# A helical minibinder against a Micrococcales sigma-70 family factor

The target was a sigma-70 family RNA polymerase sigma factor from Micrococcales, or possibly one domain of it, from a family that directs bacterial RNA polymerase to promoters. The site lay mostly on helices and combined a hydrophobic patch with acidic and basic side chains.

Target sequence: MAPRLPEPHQRAGAVTPAPLETSTTTNTDAAFEDSARALAPALLGYFVRRVDPVEDAADCVSETLLVLWRQRDRLPASADEQRAWSFGVAKGVLANYRRGKVRRGALSEKLRAGLMREPSPGQQGDYEVLTSLAGLRQKDRELVMLIVWDGFGVTEAGALLGLSATAARTRYSRARKHLRASMEKQVG

Starting binder, 66 residues: MSAEELKKKFEEILRKNPSDKTLDKLLFILYKAYKKGKITTEEQVEIHLDLDDAFEKLKKEKEDEE

The starting binder laid its third helix across the site. The helix began near the target's D126 and E128, crossed the patch around V148, W149 and M183, and continued past Y172, R176 and R180. From the second helix, the binder's Y31 rested on target W149.

All structures and outcomes here came from computational prediction, and none was tested at the bench. Each candidate was made from the best design up to that point, the working design, and compared with it.

## From the acidic edge to the hydrophobic patch

The first candidate, Y31H+E42D, left predicted binding essentially unchanged. Histidine at binder position 31 packed against the target's W149 as tyrosine had. The shorter acid at 42 traded contact with target M183 for packing and a backbone hydrogen bond at V129, but it still held a negative charge near the target's E128. Neither replacement was kept.

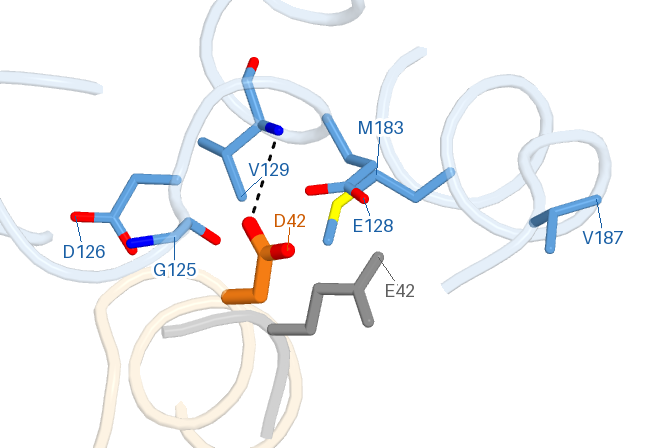
E42D near the target's D126, E128, V129 and M183, with the old side chain in gray, the new one in orange and target residues in blue. Throughout, dashed lines are the polar contacts of just the one model drawn; the discussion ignores those that don't recur across predictions.

With V45R+D52N, predicted binding was far weaker, and the complex could no longer be placed with confidence. The binder's V45 had sat against target W149 and M183, while its D52 had hydrogen-bonded to Y172 and lain against R176. Forcing a long, charged arginine into a hydrophobic patch was a plausible cause, but the loss of the acid at 52 could also have mattered. The starting binder remained the working design.

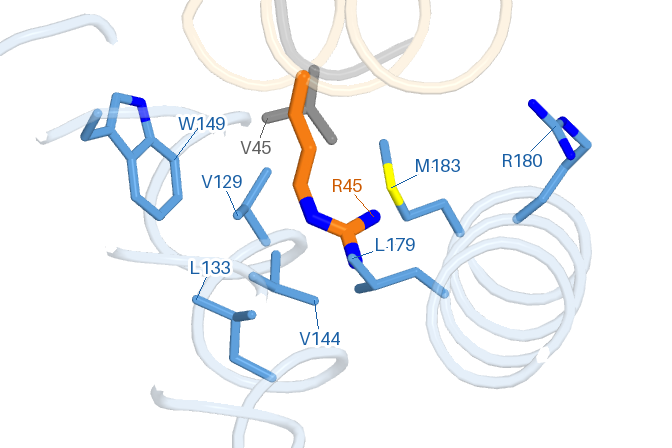
V45R laid onto the earlier design's pose, among the target's V129, V144, W149, L179 and M183.

The T41D candidate was predicted to bind more tightly and became the working design. Threonine had hydrogen-bonded to the target's D126 and touched V129. Aspartate instead packed against D126 and W149 and hydrogen-bonded to the tryptophan. Elsewhere, binder E56 gained a hydrogen bond to target S173, while binder Q44 lost its bond to W149 and E46 came off M183. The new link to W149 may have helped, but with two acids now close together, the contacts explained the gain only in part.

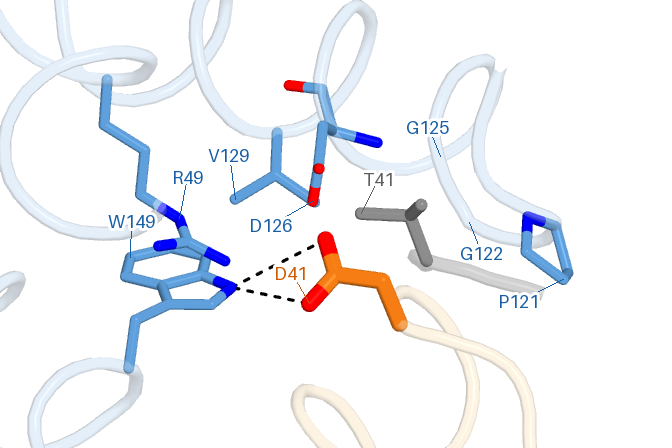
T41D beside the target's R49, D126, V129 and W149.

Q44T increased predicted affinity and was carried forward. In the working design, glutamine had hydrogen-bonded to the backbone of target V148, whereas the compact threonine packed against W149. The binder's D41 also shifted, forming a salt bridge with target R49 and exchanging its earlier hydrogen bond to W149 for one involving the backbone. A smaller side chain perhaps let this end of the helix settle more closely, although it also brought binder E42 near the like-charged target D126.

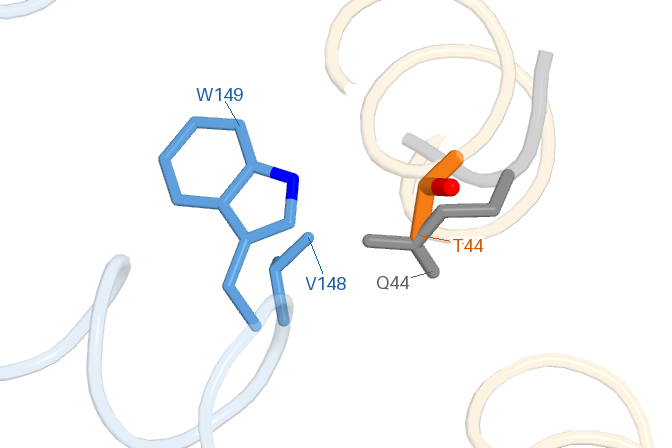
Q44T next to the target's V148 and W149.

Predicted binding was stronger with E42K+L49F, and both replacements entered the working design. Glutamate at binder position 42 had faced the target's acidic D126 and E128. Lysine turned that mismatch into a salt bridge with E128 and packed along G125 and V129. At binder position 49, leucine had touched target R176 and L179, and the broader phenylalanine packed against Y172 and R180 as well. Binder D52 also gained a salt bridge to target R176. Better charge pairing and fuller packing were both reasonable explanations, but their shares could not be separated.

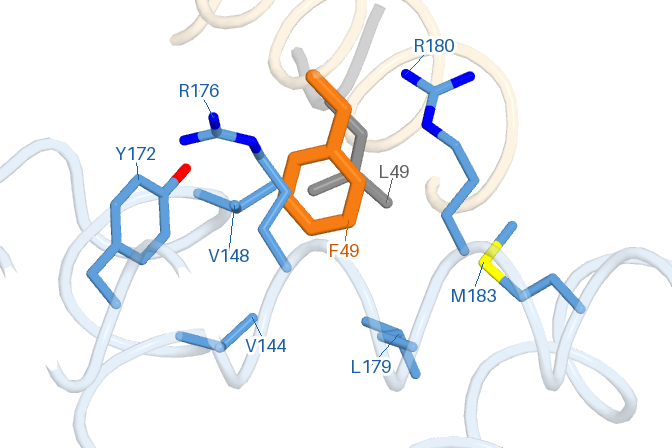
L49F among the target's Y172, R176, L179 and R180.

F10Y+V45L made no appreciable difference to predicted affinity and was set aside. Position 10, in the binder's first helix, had no steady contact with the target as either aromatic residue. Leucine at 45 met the same target residues as valine, V148, W149 and M183, and binder F49 picked up a backbone hydrogen bond to target R180. The patch seemed to accept the extra carbon without rewarding it.

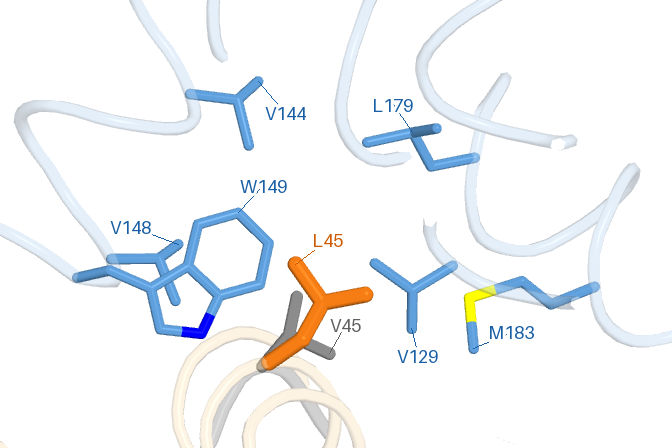
V45L facing the target's V148, W149 and M183.

## The second helix

The Y31H+K35I candidate was predicted to bind more weakly and was dropped. By this stage the binder's Y31 hydrogen-bonded to target R83 and packed against W149, D150 and G151. Histidine kept the D150 and G151 contacts and bonded to the W149 backbone, but lost R83. Isoleucine at 35 could only pack against target P41, whose backbone had accepted a hydrogen bond from lysine. A new contact between binder F49 and target V148 did not compensate.

Y31H had been tolerated alongside E42D, when tyrosine had only W149 as a partner. The loss here could therefore have reflected the tyrosine's expanded role, the missing lysine, or both.

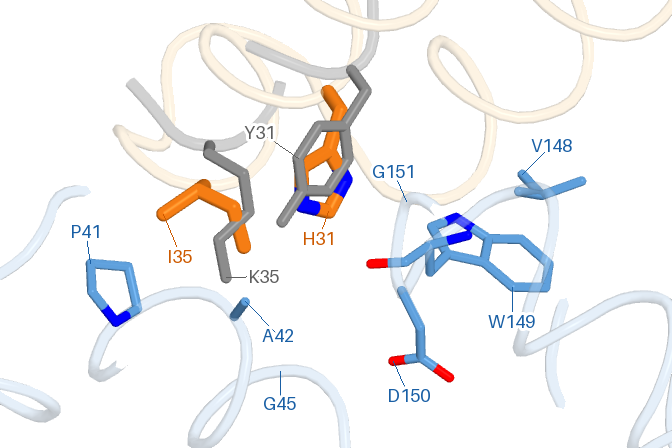
Y31H and K35I near the target's P41, W149, D150 and G151.

## The arginine face and the binder's tail

Predicted affinity decreased with F49M+D50E, so the working design stood. Methionine at binder position 49 retained the phenylalanine's contacts with target R176, L179 and R180 but lost Y172. Glutamate at 50 only grazed R180, with which aspartate had formed a salt bridge, and binder D52 lost its salt bridge to target R176. Both replacements were chemically mild, yet together they apparently loosened the packing and the charge pairing on this face.

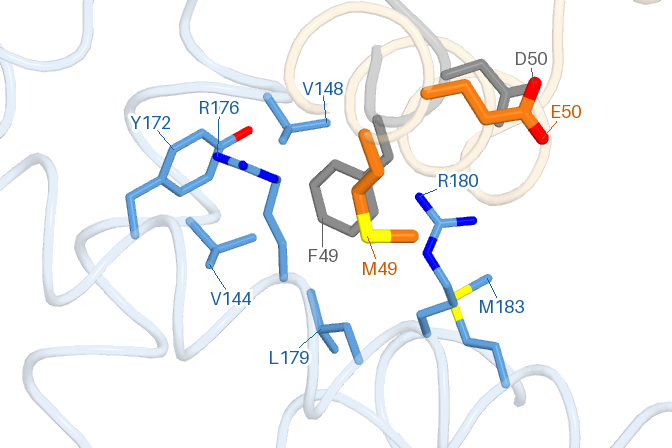
F49M and D50E against the target's Y172, R176, L179 and R180.

D53S weakened predicted binding and was not retained. The binder's aspartate had formed salt bridges with target R176 and R180, while the short, neutral serine scarcely reached R176. Binder E56 gained a hydrogen bond to target S173, but farther along the helix D41 lost its backbone bond to target W149, K42 left G125, and V45 left V148. This suggested that position 53 helped seat the whole helix.

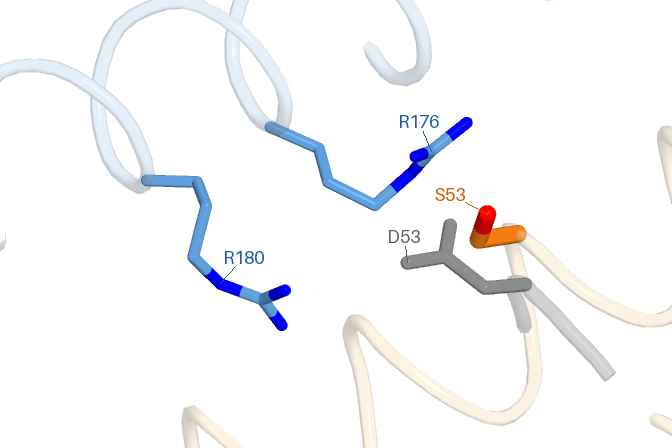
D53S opposite the target's R176 and R180.

For D64E, predicted binding stayed about the same. Neither acid made steady contact with the target from this position near the binder's C-terminus, so the extra length had little to act on. Aspartate stayed in place.

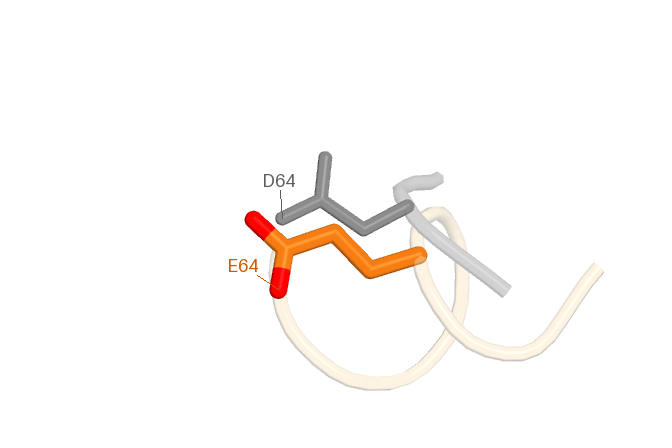
D64E, with no target residue close enough to be drawn.

The D53N candidate was predicted to bind about as tightly as the working design and did not displace it. Asparagine gave up the salt bridges to target R176 and R180 but hydrogen-bonded to R176, and binder E46 gained a backbone hydrogen bond to R180. Set beside the serine result, this implied that a polar group able to reach R176 mattered more at position 53 than the negative charge itself.

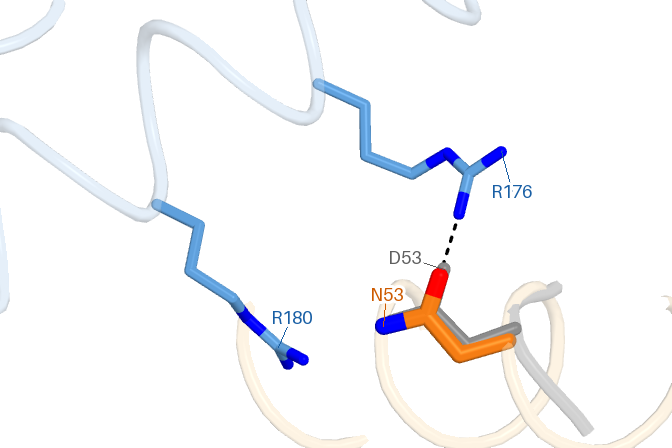
D53N opposite the target's R176 and R180.

## Around W149 and its neighboring loop

V45I had no clear effect on predicted affinity, and valine was retained. Isoleucine, also branched and nonpolar, packed against the same target residues, V148, W149 and M183. Its added bulk reached no new partner.

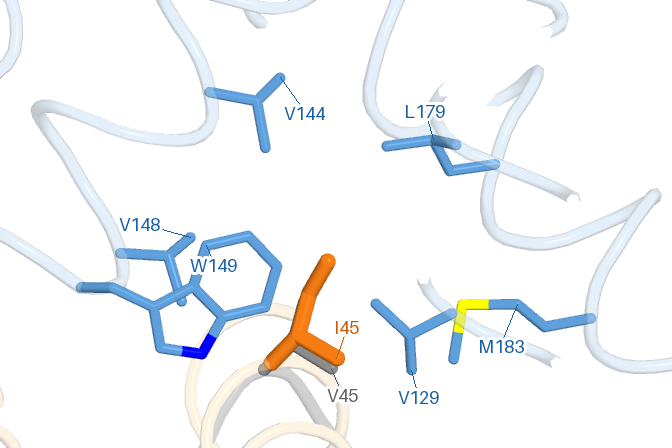
V45I facing the target's V148, W149 and M183.

With F28A, predicted binding was much as before, and the replacement was not adopted. The phenylalanine in the binder's second helix had only brushed G151 in the target's loop, and alanine made no steady contact. Even a large ring was evidently dispensable when it lay at the margin of the interface.

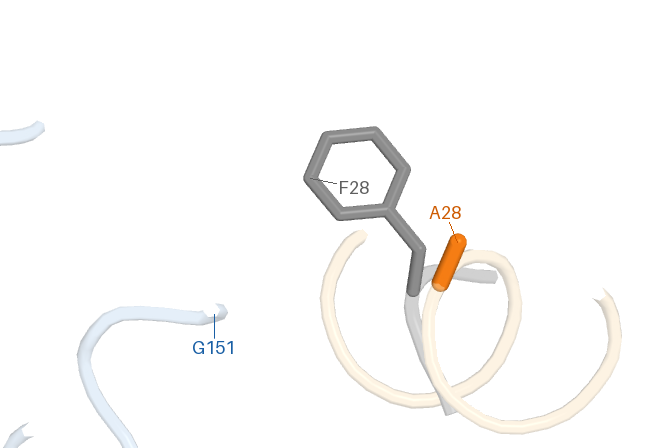
F28A near the target's G151.

Y31N lowered predicted affinity and was discarded. Asparagine hydrogen-bonded to the backbone of target V148 and W149, but gave up the tyrosine's bond to R83 and its packing on W149, D150 and G151. Binder D41 and T44 also lost interactions with target W149, and V45 lost V148, although F49 gained a backbone hydrogen bond to R180. As a lone replacement, this showed that position 31 mattered in the working design, probably because a small amide could supply neither the ring's surface nor its reach.

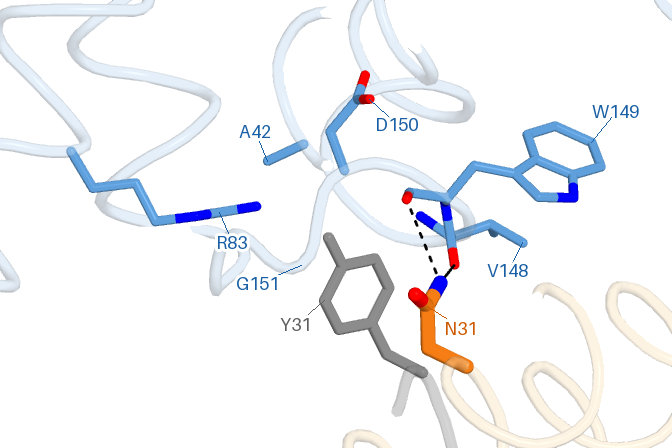
Y31N among the target's R83, V148, W149, D150 and G151.

On its own, V45L left predicted binding about level and was not kept. Leucine again matched valine's contacts with target V148, W149 and M183, and the backbone hydrogen bond from binder F49 to target R180 reappeared without evident benefit. The result agreed with F10Y+V45L.

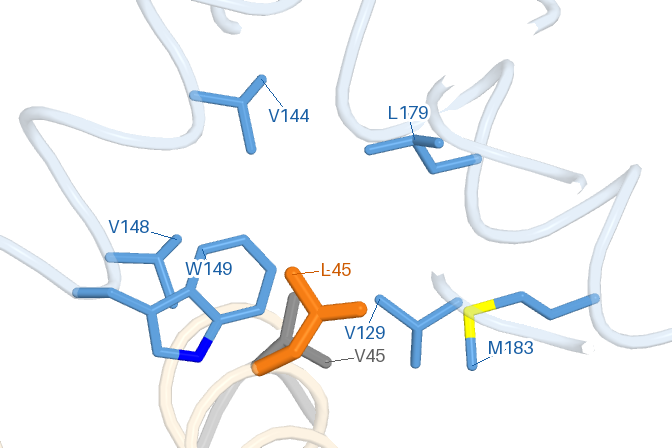
V45L alone, with the target's V148, W149, L179 and M183 nearby.

## The complex as a whole

The best design carried T41D+E42K+Q44T+L49F, all in the third helix. It was predicted to bind far more tightly than the starting binder, with a confidently modelled interface.

Final binder: MSAEELKKKFEEILRKNPSDKTLDKLLFILYKAYKKGKITDKETVEIHFDLDDAFEKLKKEKEDEE

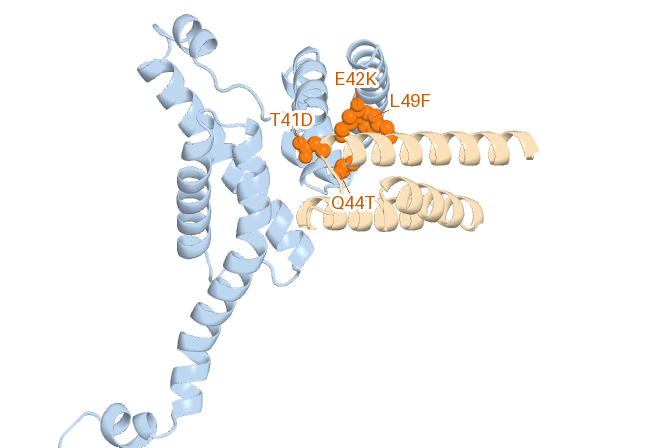
The whole final complex, with the target in pale blue, the binder in pale orange and the side chains that differ from the start as orange spheres.

## What the target asked of a binder

Around the target's W149, the predictions favored a compact threonine at binder position 44 and an aliphatic residue at 45, where valine, leucine and isoleucine served equally. At 41 they favored aspartate, which came to pair with target R49, and at 31 a tyrosine reaching target R83. The binder's Y34, K35 and H48 also contacted the target, though none was varied alone.

The favored combination placed lysine at 42, opposite the target's E128, and phenylalanine at 49, against Y172 and L179. Binder acids at 50, 52, 53 and 56 met target R176 and R180, with asparagine an acceptable substitute at 53. The changes tried at peripheral positions 10, 28 and 64 made little difference.

The predictions argued against serine at 53 and asparagine at 31, and against the pairs Y31H+K35I and F49M+D50E. They argued most strongly against V45R+D52N, which put a charge into the hydrophobic patch while removing an acid from the arginine face.